Q: The target is a bacterial NYN domain-containing protein, with this sequence: MNKIALFVDVQNIYYTCREAYQRQFNYRKLWQHLSTQGEIVSAVAYAIHRGDDGQLKFQDALRHIGFELKLKPFIQRSDGSAKGDWDVGITIDVLDAAPNVDTVILLSGDGDFAILLEKITQKYGVKAEVYGVPQLTAKALMDATTQFNPIDDVLLL

The starting minibinder is: MRFRKYKDFNEFLRRYGGDIRRYVRREGLGEEEFREYVREFRIAYENDDASAFYDLFFYIMMADQ

Co-folded model of the target and the binder:
């Protein structure tokens, strides 16, 4: 049985789908598709929030699908550098999950994750898959993945 | 910024400047705040700070939903 751990870089996916397609990602459709591929043993979505009604409805929709939602407040710091990117948090969670699953799936086009995917495949032999918008996914990330899955019409609202 | 495929920051503003103004207007804010958000996007873009750029984009654009 294929055990799947799923990790979602919400801000990247929102931006890239909006930029490339003027549409939003269909998380329910992804969940349905992955459920035919194996058992989703964990699924975490990482987002910033400011607490308005629109974001709360989005957050609730993700939870109803089955995602655990990890939230941090949006902080407007002049520094920006240590700010609210989830890269460290996602990386820690992926490293913790990788030895316990058959497949790690990352939703992001951010090239900063390339070394993470290389590491988990090298260290644990886990399959490291990415879903991303092809024209907005870093080549380094595509090269690091066991399988790149392009986001297209089927996975869009 | 290597993850973005458009040519320069002005292309971004042509596509999304209206959305930024709509957000600013909905919040009861003015031209100074609009210019500040544009500056924040530009700084993130010019510094290749992808996370800062995505976070601000989500913060402003998701609120329009």
């Amino acid at each position: 049985m294929n055990k799947i751990a799923l990790f979602v870089d919400v801000q990247n996916i929102y931006y890239t789908c909006r930029e490339a397609y003027q549409r939003q990602f269909n998380y329910r459709k992804l969940w349905q598709h992955l459920s035919t591929q194996g058992e989703i043993v964990s699924a975490v979505a990482y987002a910033i929030h400011r607490g308005d009604d629109g974001q709360l409805k989005f957050q609730d929709a993700l939870r109803h699908i089955g995602f655990e939602l990890k939230l941090k407040p949006f902080i407007q710091r002049s520094d920006g550098s240590a700010k609210g990117d989830w890269d460290v948090g996602i990386t820690i969670d992926v490293l913790d999950a990788a030895p316990n699953v058959d497949t790690v799936i990352l939703l992001s086009g951010d090239g900063d994750f390339a070394i993470l995917l290389e590491k988990i495949t090298q260290k644990y032999g886990v399959k490291a898959e990415v879903y991303g918008v092809p024209q907005l996914t870093a080549k380094a990330l595509m090269d690091a993945t066991t399988q790149f899955n392009p986001i297209d019409d089927v996975l869009l609202l | 910024m290597r993850f973005r495929k458009y040519k320069d920051f002005n292309e971004f503003l042509r596509r999304y400047g209206g959305d930024i103004r709509r957000y600013v207007r909905r919040e009861g804010l003015g031209e100074e705040e609009f210019r500040e958000y544009v500056r924040e996007f530009r700084i993130a873009y010019e510094n290749d700070d992808a996370s800062a750029f995505y976070d601000l984009f989500f913060y402003i654009m998701m609120a329009d939903q």

A: All structures and binding outcomes here come from prediction; none is measured in an experiment.

Q: Round 1 makes the edit Y54N, in the binder's third helix. What happens?

A: The modelled interface deteriorates sharply. Y54 lies against the target's Q11, N12 and Y15 and hydrogen bonds to N12. With asparagine, the binder's placement is too uncertain to read new contacts. A small amide probably cannot cover the surface that the ring does. The starting design stays as the template, the best so far and the base for the next edit.

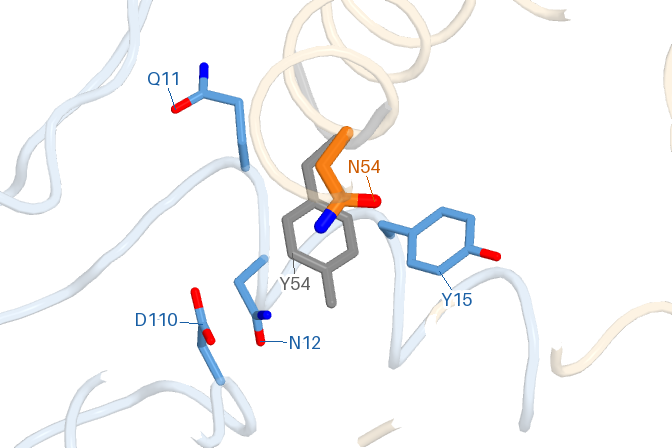
Y54N beside target Q11, N12, Y15 and D110, with the old side chain gray, the new one orange and the target's residues blue. Throughout, dashed lines are the polar contacts of just the one model drawn; the text goes by what most predictions agree on, which may be fewer bonds.

Q: What about M62N, in the binder's tail, for round 2?

A: It is a large predicted loss and is dropped. M62 rests on the target's Y14 and F58, aromatic rings that suit a flexible, nonpolar chain. Asparagine is shorter and polar, which may explain the result, though the variant's pose is too doubtful to show it.

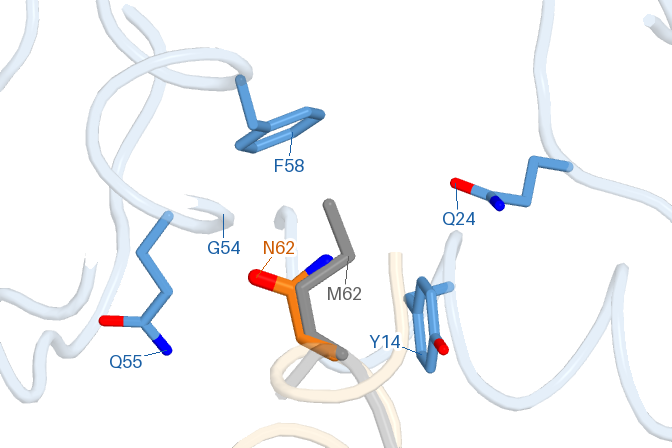
M62N with target Y14, Q24, G54, Q55 and F58.

Q: Round 3 tries D19E in the binder's first helix. How does it fare?

A: Computed binding goes up. Both acids form a salt bridge with the target's R18, but glutamate is one carbon longer and generally suits a helix better, so it may make that pairing more easily. Elsewhere, binder R4 pairs with target E19 and the backbone of M62 bonds to target Q55, while Q65 loses its hydrogen bond to target Q24. The cause may therefore not be purely local. D19E enters the template.

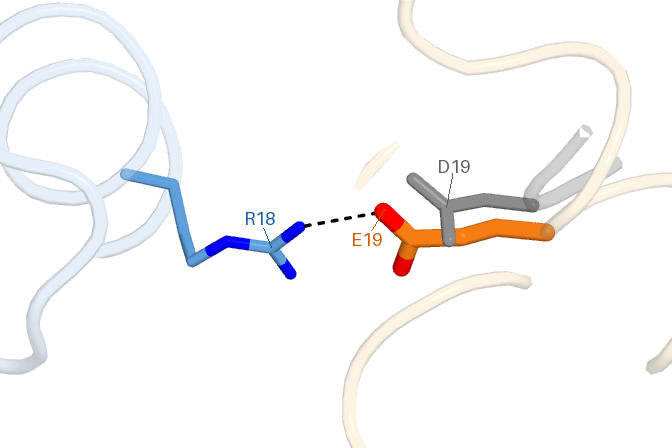
D19E with target R18.

Q: And K5H, in the binder's opening loop, in round 4?

A: The modelled interface improves. In the template, K5 has no lasting hold on the target. Histidine sits against the target's Y15, E19 and L136 and hydrogen bonds to Y15, so a compact ring with polar atoms seems to fit this mixed surface.

Nearby, binder R2 gains salt bridges to target D110 and D112, and Y6 bonds to target Y15. Binder R4 lets go of target E19, and Y54 loses a hydrogen bond to target D110. The template now carries both D19E and K5H.

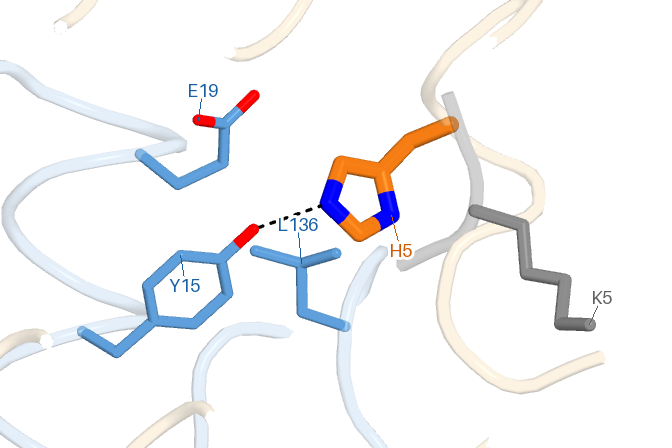
K5H with target Y15, E19 and L136, the old binder laid onto the new pose.

Q: Round 5 puts Y59E in the third helix. What follows?

A: Computed binding falls steeply, so the template keeps tyrosine. Y59 lies against the target's R50 and F74, with a backbone hydrogen bond to R50. Glutamate still touches both and adds a salt bridge to R50, but the backbone bond disappears. The charge pair apparently cannot repay the loss of that bond and of a broad ring beside F74.

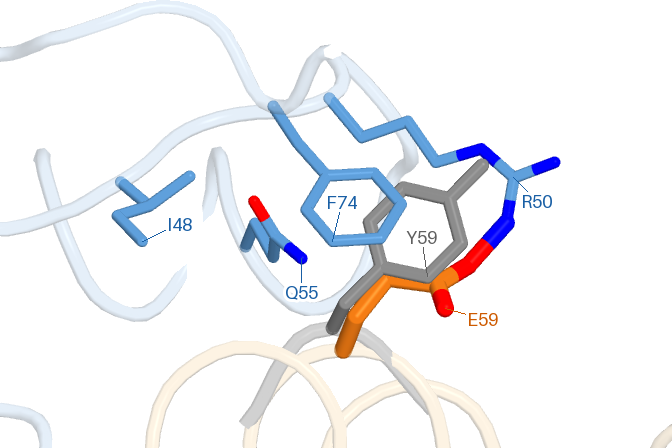
Y59E with target I48, R50, Q55 and F74.

Q: What does F57Y do in round 6, on the same helix?

A: It is predicted to be very harmful and is discarded. Either ring nestles against the target's Y14, Y15 and R18, and tyrosine adds a hydrogen bond to R18. Binder H5 and Y54 also find new bonds, but H5 loses its bond to target Y15, and R2 its salt bridges. Making room for the hydroxyl may shift the binder enough to unsettle its opening loop.

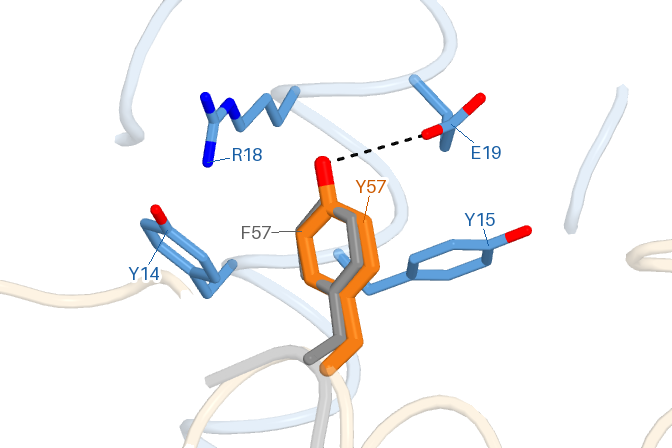
F57Y with target Y14, Y15, R18 and E19.

Q: Round 7 is F53L, a turn earlier in that helix. What is the outcome?

A: A predicted loss, leaving the template as it is. Leucine touches the target's Y15 just as phenylalanine does, yet binder H5 no longer bonds to Y15 and the R2 salt bridges vanish. The larger, flat ring may support the arrangement around Y15 that holds the loop in place.

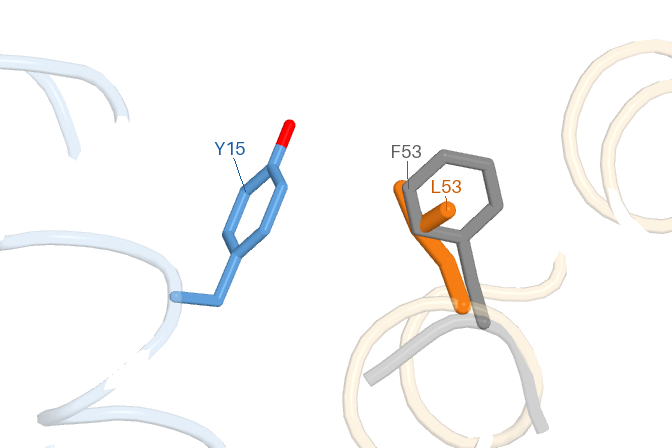
F53L with target Y15.

Q: How does its neighbour respond to A52M in round 8?

A: The modelled interface deteriorates, and alanine stays. A52 only grazes the target's R77, whereas methionine reaches the target's F74. That is a reasonable nonpolar pairing, and the contacts do not explain the loss.

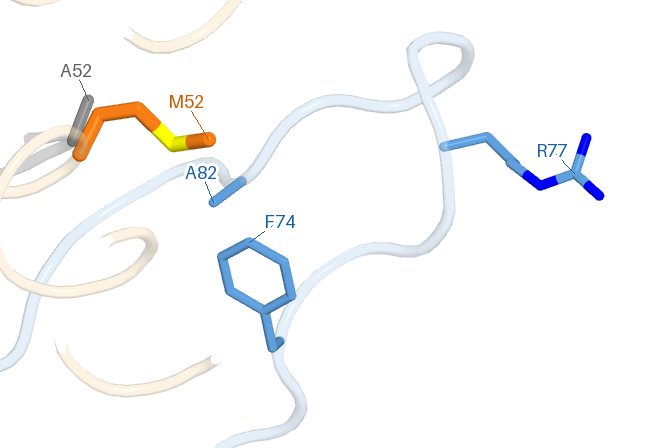
A52M with target F74, R77 and A82.

Q: In round 9 the first helix takes R15Q. What results?

A: A large predicted loss, so it is not kept. Binder R15 forms a salt bridge with the target's E19 and hydrogen bonds to that residue's backbone. Glutamine manages a hydrogen bond to the same glutamate, but is neutral and shorter. Arginine's charge and reach both seem to matter.

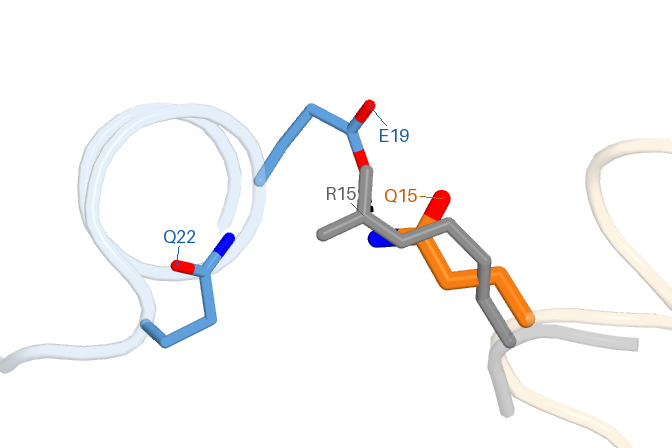
R15Q with target E19 and Q22.

Q: Round 10 brings R2E to the opening loop. What happens to the complex?

A: Computed binding goes down a long way, and the edit is dropped. R2 pairs with the target's D110 and D112, while glutamate only brushes the target's L136, T137 and A138. Binder H5 also loses its bond to target Y15. The acidic patch probably repels the new negative charge.

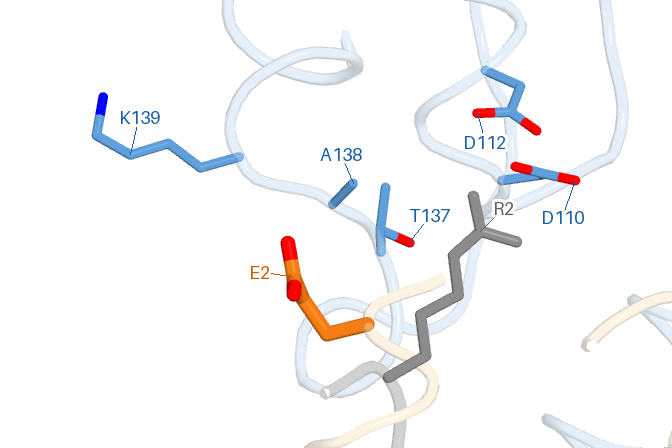
R2E with target D110, D112, T137, A138 and K139.

Q: What about R2M, for round 11?

A: This edit is predicted to be harmful, though less so than glutamate, and is also set aside. Methionine settles against the target's L136 in place of the salt bridges to D110 and D112. A long chain and a nonpolar contact do not appear to replace the charge.

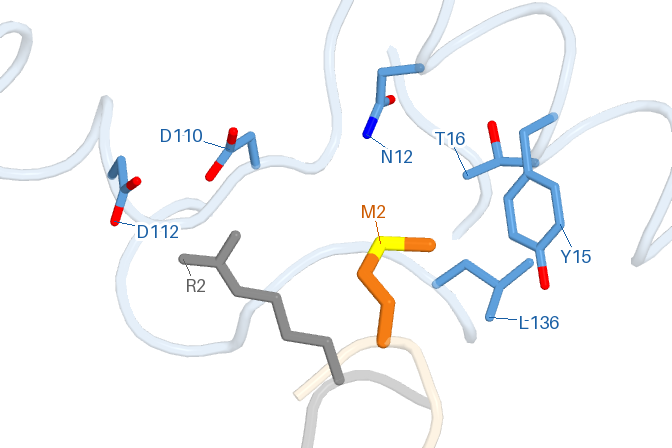
R2M with target N12, Y15, T16, D110, D112 and L136.

Q: And R2A in round 12?

A: Computed binding goes down, so R2 remains. Alanine gives up the salt bridges and keeps no regular contact with the target. Binder E40 comes to touch target G80, without making up the difference. The milder loss than with glutamate suggests that removing the attraction costs less than reversing it.

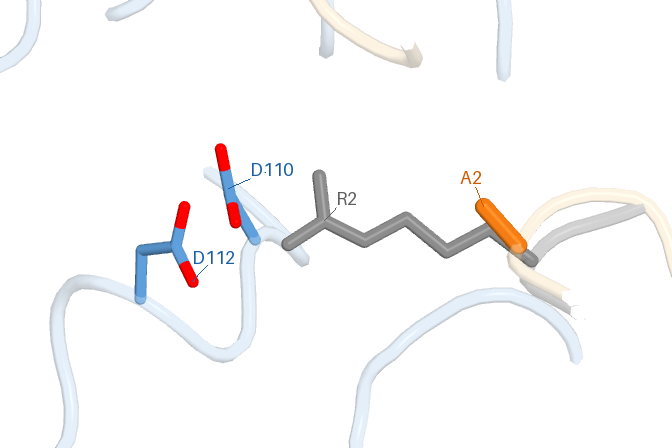
R2A with target D110 and D112.

Q: Round 13 tests Y16A in the first helix. How does that go?

A: The modelled interface deteriorates badly, and the template is unchanged. Y16 hydrogen bonds to the target's E19, which alanine cannot do. Binder H5 also slips off that glutamate, and R2 loses target D112. The tyrosine may brace the loop as well as supply a bond, but this edit cannot separate the roles of ring and hydroxyl.

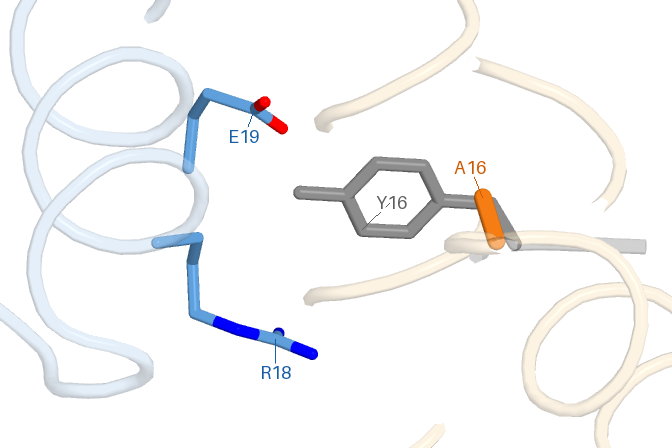
Y16A with target R18 and E19.

Q: What comes of R2Y, in the opening loop, in round 14?

A: It gives a predicted loss and is not carried forward. Tyrosine lies against the target's D110 and A138 and hydrogen bonds to D112, so it reaches the patch where arginine forms salt bridges. Together, the edits here suggest that positive charge matters more than bulk or hydrogen bonding alone.

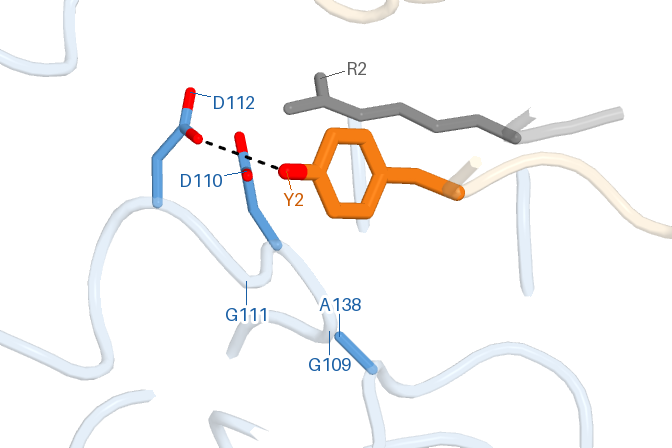
R2Y with target G109, D110, G111, D112 and A138.

Q: Round 15 applies E19R to the binder's first helix. What is predicted?

A: The edit is predicted to be harmful, so glutamate stays. The salt bridge from binder E19 to target R18 gives way to positive charges sitting close together, which probably repel. Binder Q65 regains its hydrogen bond to target Q24, but that does not offset the change.

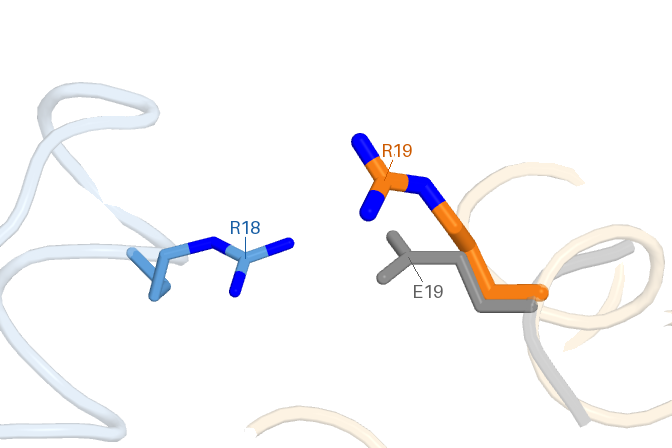
E19R with target R18.

Q: How does H5S, in the opening loop, fare in round 16?

A: Computed binding goes down, and the template keeps histidine. Serine hydrogen bonds to the target's E19 but gives up the ring's contacts with Y15 and L136. The R2 salt bridges and the bond from Y6 to target Y15 go too, despite new contacts from binder F3, Y54 and M62. Since lysine also lacks those supporting bonds, histidine probably helps position the whole loop.

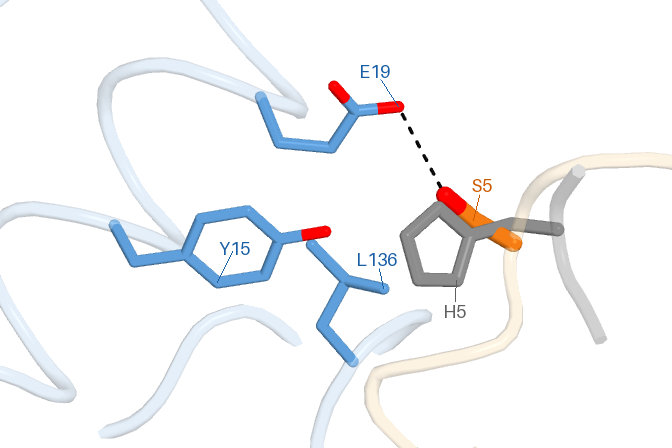
H5S with target Y15, E19 and L136.

Q: Round 17 makes D49E, in the loop before the third helix. What happens?

A: There is a large predicted loss, and the edit is dropped. D49 forms a salt bridge with the target's R77. Glutamate keeps the charge, but the variant cannot be placed reliably, so its contacts offer no explanation. The shorter aspartate may suit the loop's shape, as it often does just ahead of a helix.

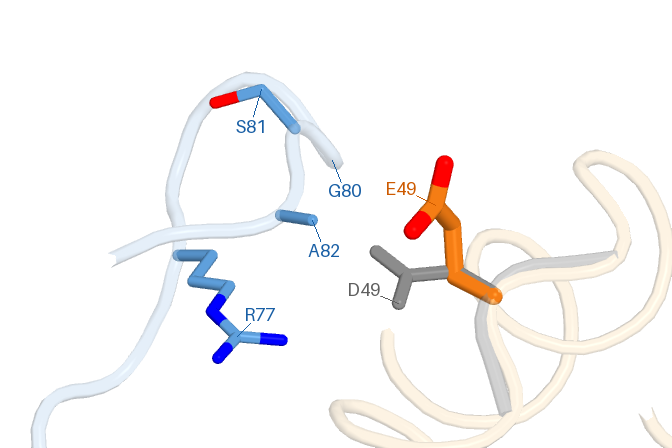
D49E with target R77, G80, S81 and A82, the variant laid onto the earlier design's pose.

Q: Which design is best overall?

A: The template with D19E and K5H, a large predicted gain over the start, with a confidently modelled interface. Its sequence is: MRFRHYKDFNEFLRRYGGEIRRYVRREGLGEEEFREYVREFRIAYENDDASAFYDLFFYIMMADQ

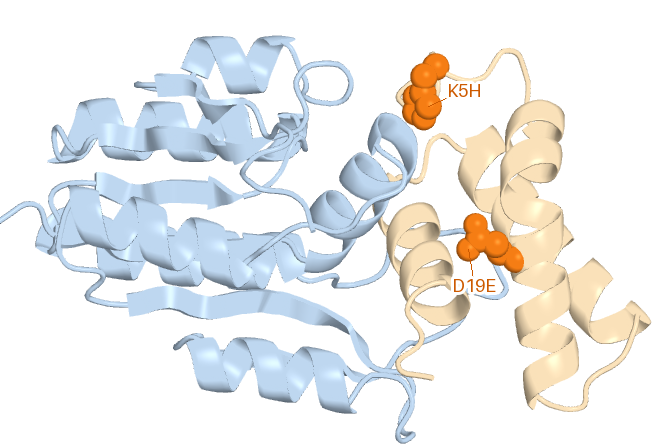
The whole final complex, with the target pale blue, the binder pale orange and the side chains that differ from the start as orange spheres.

Q: What does this target want from a binder?

A: The predictions favor an aromatic face on the third helix. Binder F53, Y54 and F57 gather around target Y15, and Y59 meets target R50 and F74. Binder F58, never edited, touches target V10, Q11, Y14 and I48. Just past the helix, nonpolar M62 covers target Y14 and F58, while position 52 does better with alanine than methionine.

Around that face, they favor matched charges: binder R2 for target D110 and D112, R15 for target E19, glutamate at 19 for target R18, and aspartate at 49 for target R77. Binder Y16 adds a hydrogen bond to target E19, and histidine at 5 fits among target Y15, E19 and L136.

They argue against shrinking the contacting rings, making position 62 small and polar, and neutralizing or reversing the paired charges. Even close substitutes need caution: a hydroxyl added at 57 or a longer acid at 49 is predicted to cost a great deal, and a new hydrogen bond or salt bridge can come with worse computed binding when existing contacts are lost.